# Fitting a nanobody to a Streptomyces VOC domain protein

The site on this VOC domain-containing protein from Streptomyces mixes aromatic rings and prolines with charged side chains, spread over strands and loops. A binder must cover the nonpolar surface without leaving nearby charges buried and unpaired. All structures and outcomes here are computed predictions, untested by experiment.

Target sequence: MPHLDFYAHVATRGDVLGVGIGAQPADWEAALGTDFLDVEDRGLLRRDYGLVELSFQEDDGAWPCFGVSVQVHRLRQGTESSVPAALRGVYGAFKARPGFEGLATAIAERGCSVEAETDGNGTAGDMHRYRVPESGVTIFVCADEEDAQGQSGEIWRLSVPPTWWREAG

Starting nanobody (VHH): EVQLVESGGGLVQPGGSLRLSCAASGFTFSSYDMSWVRQAPGKGLEWVSYISASGSRINYADSVKGRFTISRDNSKNTLYLQMNSLRAEDTASYYCARVEDDPWWIDVWGQGTLVTVSS

Both chains are numbered sequentially, without antibody-specific numbering. Initially, the binder's CDR3 lays W104 against target F66, P161, P162 and their neighbours, while its D101 and D102 pair with target R157. CDR2 hydrogen bonds to target D119. Every change is made to the binder, starting from the best design so far, called the baseline.

## 1. Y32Q, N59H and W105L

Y32Q, N59H and W105L yield a binder predicted to grip the target more firmly than the starting design. In CDR2, H59 settles against target W165 and G169, which asparagine only grazed. In CDR3, L105 gives up the tryptophan's packing on target L44, R46, S55 and F66, while binder E100 gains a salt bridge to R46. Position 32 in CDR1 has no lasting contact either way. The new packing and ion pair may outweigh the loss, and all three changes enter the baseline.

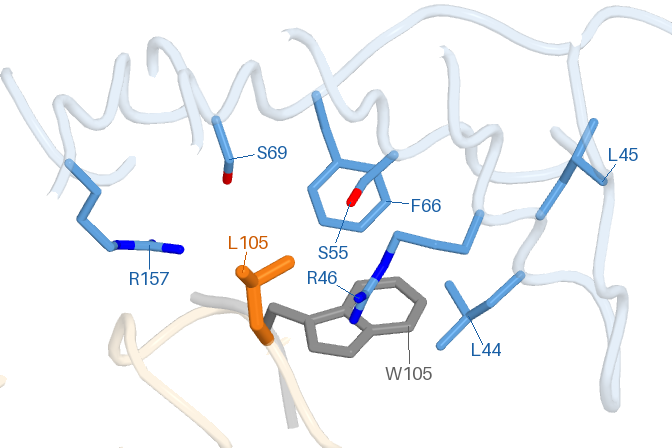
W105L near target L44, R46, S55 and F66, with the old side chain gray, the new one orange and target residues blue. Here and below, any dashes link polar atoms that lie close in one sampled model; the text counts only contacts that most of the models share.

## 2. R57K, H59Q and W104S

R57K, H59Q and W104S together are likely a major setback. Serine retains contact with target F66 and P162 but cannot span P161, W164 and W165 as tryptophan does, and the binder shifts. Although K57 pairs with target E117 and Q59 still meets W165, binder D102 loses its salt bridge to target R157. The missing ring is a plausible cause.

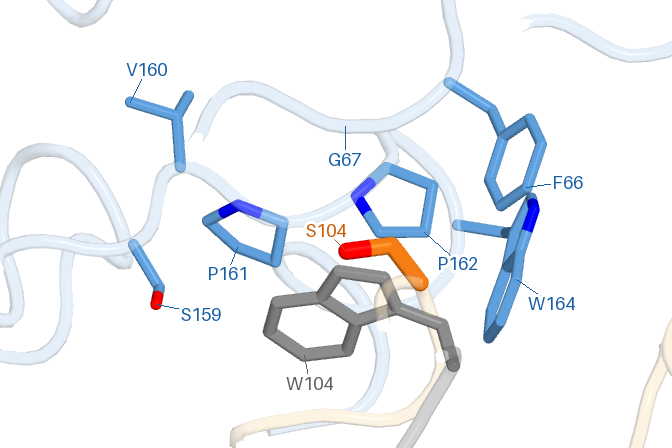
W104S beside target F66, P161, P162 and W164.

## 3. S56G and W104F

The variant with S56G and W104F is predicted to bind about as well as the baseline. Phenylalanine preserves the packing on target F66, P161, P162 and W165, missing only W164. Glycine removes a CDR2 hydrogen bond to target D119, while backbone bonds to target R46 and R129 appear elsewhere. A smaller ring seems adequate in this setting, but neither change is kept.

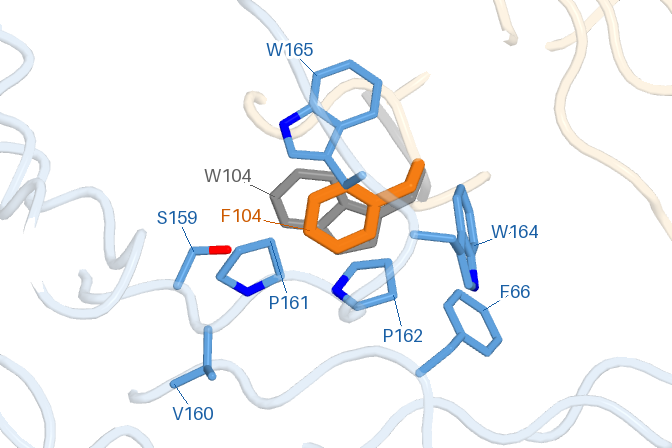
W104F among target F66, P161, P162 and W165.

## 4. D33S, W104F and L105F

With D33S, W104F and L105F in place, the binder is predicted to fall far short of the baseline. Serine drops CDR1's hydrogen bonds to target T123. F105 packs on target R46, E53 and S69, but F104 now holds only P161 and P162. Since W104F was tolerated in variant 3, its companions or the combination probably account for the loss.

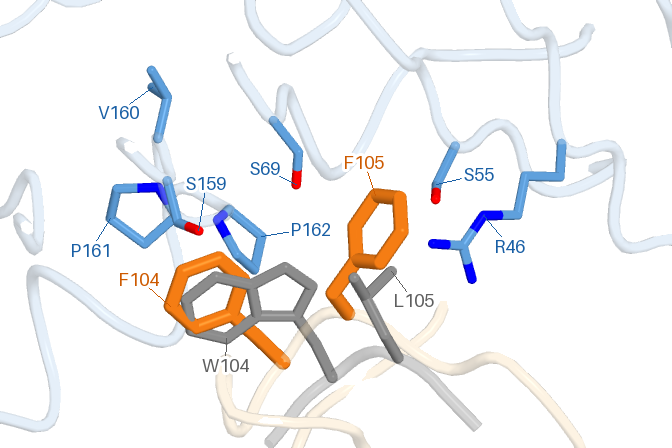
W104F and L105F near target R46, S69, P161 and P162.

## 5. H59N, P103F and W104F

H59N, P103F and W104F yield a weaker predicted grip than the baseline's. N59 hydrogen bonds to target W165, and F103 packs on P162 and W165. However, the binder shifts, F104 leaves the target's W164 and W165, and binder D102 loses its salt bridge to R157. Adjacent phenylalanines may compete for the same surface.

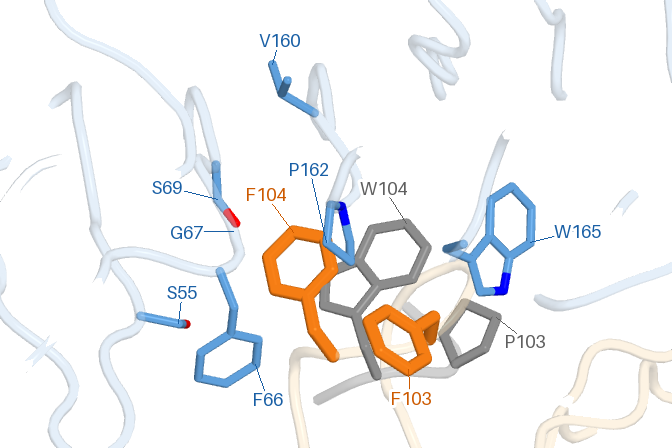
W104F and P103F near target F66, G67, P162 and W165.

## 6. S56G and D101Y

S56G with D101Y is likely an improvement. Tyrosine trades a salt bridge with target R157 for packing on F140, W156 and R157, plus a hydrogen bond to W156. This aromatic patch plausibly suits a ring better than a carboxylate. G56 loses its bond to target D119 and was part of a neutral variant earlier, so tyrosine is the likelier contributor. Both changes carry forward.

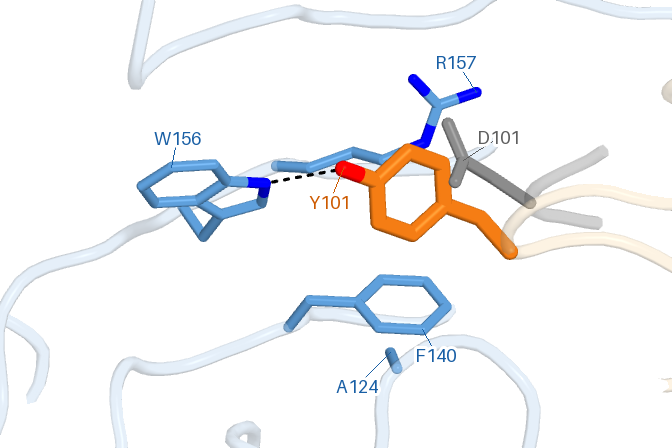
D101Y beside target F140, W156 and R157.

## 7. S54L, G56E and W104Y

As a variant of the baseline, S54L with G56E and W104Y is predicted to be about equally effective. Y104 keeps the tryptophan's contacts and adds target W164, again suggesting that another ring can serve. L54 only brushes target D119, while E56 sits against it, acid beside acid. Gains and costs may cancel, and the baseline stands.

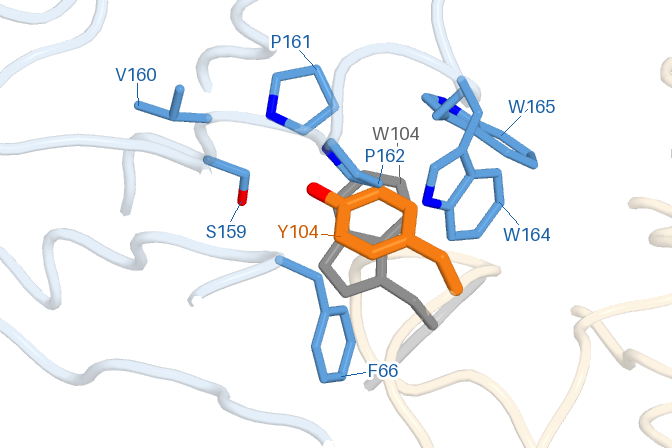
W104Y against target F66, P161, P162, W164 and W165.

## 8. S31L, H59Y and P103G

With S31L, H59Y and P103G in place, the binder is predicted to outperform the baseline. Y59 lies along target W165, R166 and E167, and hydrogen bonds to the backbone of W164 where histidine bonded to that of R166. G103 largely relinquishes W165, but its flexibility may help CDR3 settle, as binder W104 gains target G67 and Y101 bonds to R129. Position 31 remains peripheral. All three changes are kept, their separate effects unknown.

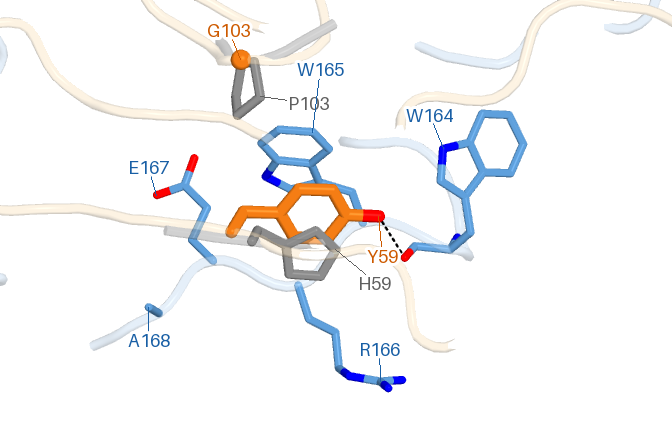
H59Y and P103G beside target W164, W165, R166 and E167.

## 9. I58R, Y101V and W104T

I58R, Y101V and W104T yield a binder expected to hold the target far less firmly. Both CDR3 rings give way to short, branched side chains: V101 loses target W156 and R157, and T104 merely skims the surface around P161 and W165. R58 finds no steady partner. The binder shifts, probably because neither nonpolar patch is well covered.

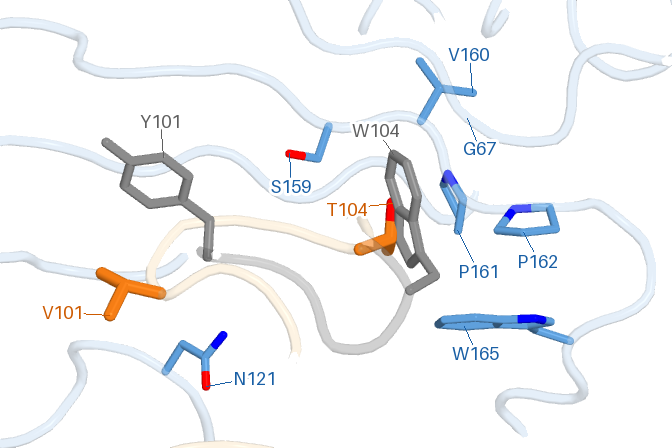
W104T and Y101V near target S159, P161, P162 and W165.

## 10. Y59E and D102Y

Y59E with D102Y is likely a severe setback. Glutamate abandons the tyrosine's packing on target W165 through E167 and brings negative charge to a loop that already carries an acid. Y102 still touches target F140 but loses the salt bridge to R157 and the hydrogen bond to S159. Unlike position 101, this aspartate may be needed for its polar contacts, though either change could explain the result.

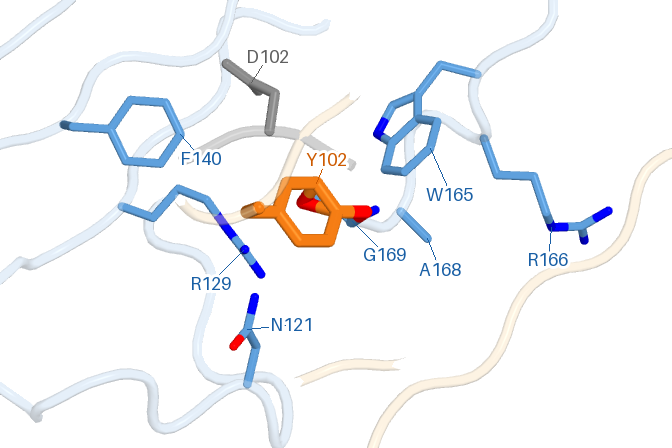
D102Y near target R129, F140 and W165.

## 11. S54Y and W104F

The S54Y and W104F variant is predicted to be a much weaker binder than the baseline. Y54 adds contacts with target D119 and A124, but F104 loses S159 and W165, and binder Y101 loses its hydrogen bond to target W156. These modest differences do not fully explain so large a drop.

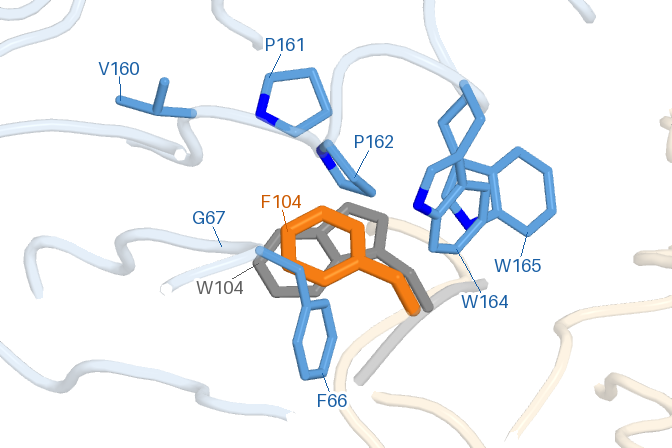
W104F beside target F66, G67, P161 and P162.

## 12. I58W, E100T and Y101Q

With I58W, E100T and Y101Q in place, the binder is expected to underperform the baseline by a wide margin. Q101 keeps target F140 and a backbone bond to R129 but loses W156 and R157. W58 reaches target G169, and T100 gives up contacts that were already faint. The loss of the ring at 101 is the most plausible explanation.

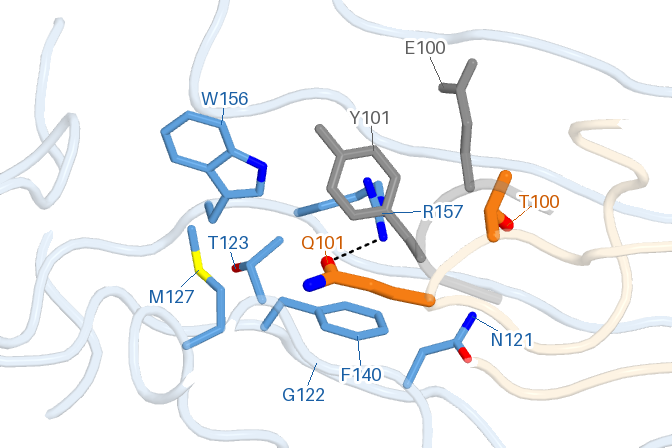
Y101Q and E100T near target T123, F140, W156 and R157.

## 13. D33Y and Y50F

D33Y and Y50F yield a firmer predicted grip than the baseline's. Where aspartate bonded to target T123, Y33 packs on D126 and hydrogen bonds to it and to the backbone of M127. A neutral hydrogen bond donor plausibly suits this acidic loop better. F50 in CDR2 preserves the packing on target W165. Binder Y101 gains target M127 while giving up R157 and its bonds to R129 and W156. Both changes join the baseline.

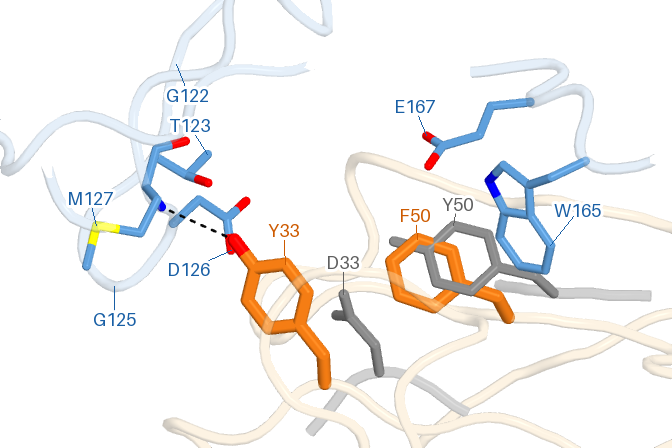
D33Y and Y50F near target T123, D126, M127 and W165.

## 14. R57Q and W104V

R57Q with W104V is likely a large step backward. Glutamine replaces a like-charge encounter with target R129 by a hydrogen bond, but forfeits a salt bridge to E167. Valine reaches only target G67 and P161, suggesting that nonpolar character without breadth is insufficient here. The binder shifts, and its Y33 leaves target D126.

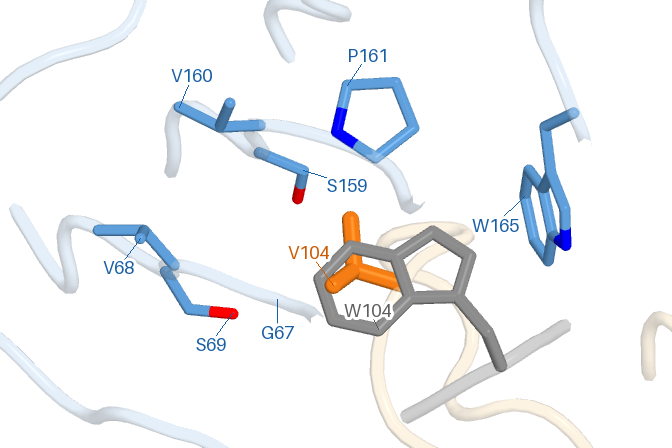
W104V near target G67, S159, P161 and W165.

## 15. Y59N and W104F

Relative to the baseline, the Y59N and W104F variant is predicted to bind far more weakly. Asparagine loses the packing along target W165, R166 and E167. F104 still covers target P161, P162 and W165, so suspicion falls more on position 59. Again the binder moves and its Y33 parts from target D126.

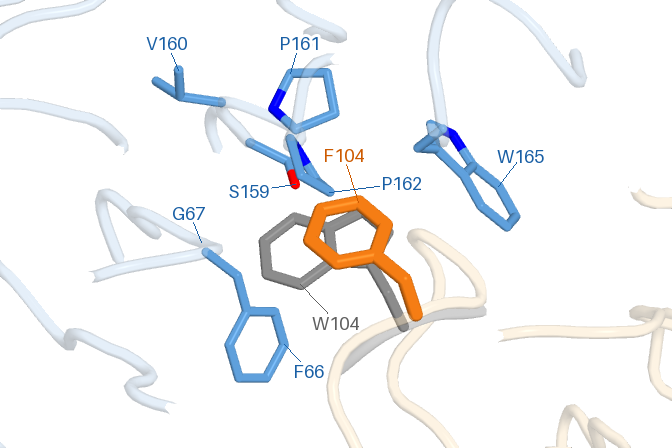
W104F among target F66, P161, P162 and W165.

## 16. F50I, A53H and Y59L

With F50I, A53H and Y59L in place, the binder is predicted to trail the baseline badly. I50 and L59 both still touch target W165, but leucine misses R166 and E167. H53 packs on target A124, while binder Y33 loses D126. Branched side chains may fit less well than flat rings, or histidine may disturb the neighbouring loop.

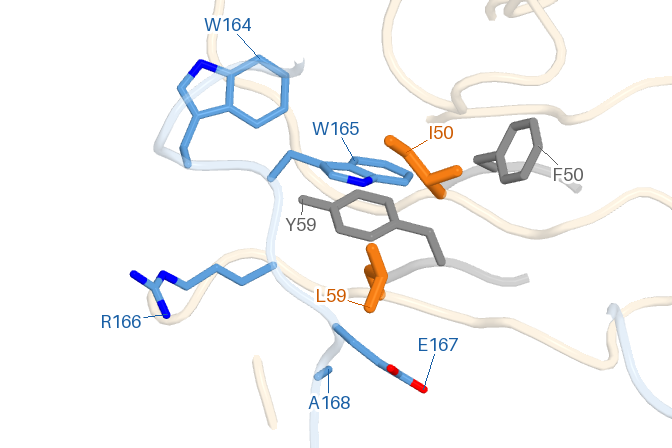
Y59L and F50I beside target W165, R166, E167 and A168.

## 17. G56S, Y101D and L105W

G56S, Y101D and L105W yield a much looser predicted grip than the baseline's. These reversions restore S56's hydrogen bond to target D119 and W105's packing on L44 and R46. However, D101 only grazes target F140 and R157, without regaining its original salt bridge. The binder shifts and its Y33 leaves target D126, suggesting that the old residues no longer suit the altered interface.

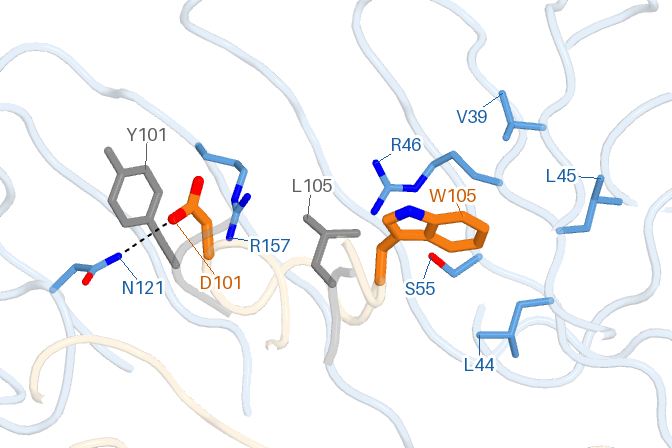
L105W and Y101D near target L44, L45, R46 and R157.

## What this target wants

Variant 13 is the best design, with a confidently modelled interface and far better predicted binding than the start. It carries S31L, Y32Q, D33Y, Y50F, S56G, N59Y, D101Y, P103G and W105L.

Final sequence: EVQLVESGGGLVQPGGSLRLSCAASGFTFSLQYMSWVRQAPGKGLEWVSFISASGGRIYYADSVKGRFTISRDNSKNTLYLQMNSLRAEDTASYYCARVEYDGWLIDVWGQGTLVTVSS

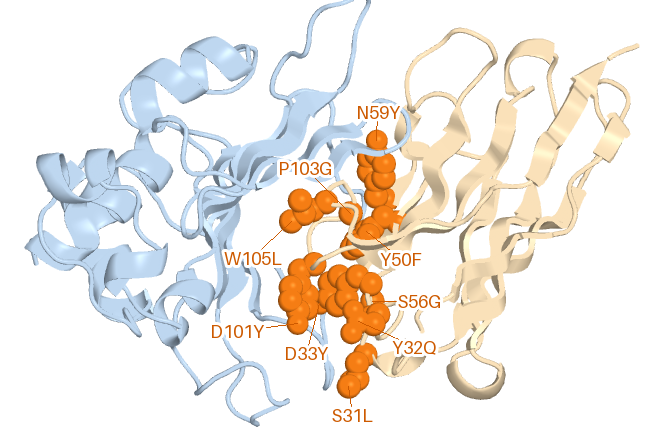
The final complex, with the target pale blue, the binder pale orange and side chains that differ from the start shown as orange spheres.

Because changes come in groups, single-position preferences are inferences. The predictions favor aromatic side chains at three main binder positions: 104 over target P161, P162 and W165; 101 against target M127, F140 and W156; and 59 along target W165 through E167. Tryptophan is the safest choice at 104, where tyrosine and phenylalanine are each tolerated in only one setting. Tyrosine is favored at 59 and 101, and also at 33, facing target D126.

Around these rings, the favored design pairs binder D102 with target R157, E100 with target R46, and R57 with target E167. Binder W47 and F50 pack on target W165, while framework L45 and W109 meet the target's strand and loop around D41 through L44. Glycine at 56 and 103 and leucine at 105 are accommodated.

The predictions argue against small or non-aromatic residues at 59, 101 and 104, and against trading D102's charge for bulk. New contacts elsewhere do not appear to compensate when those central ones are lost.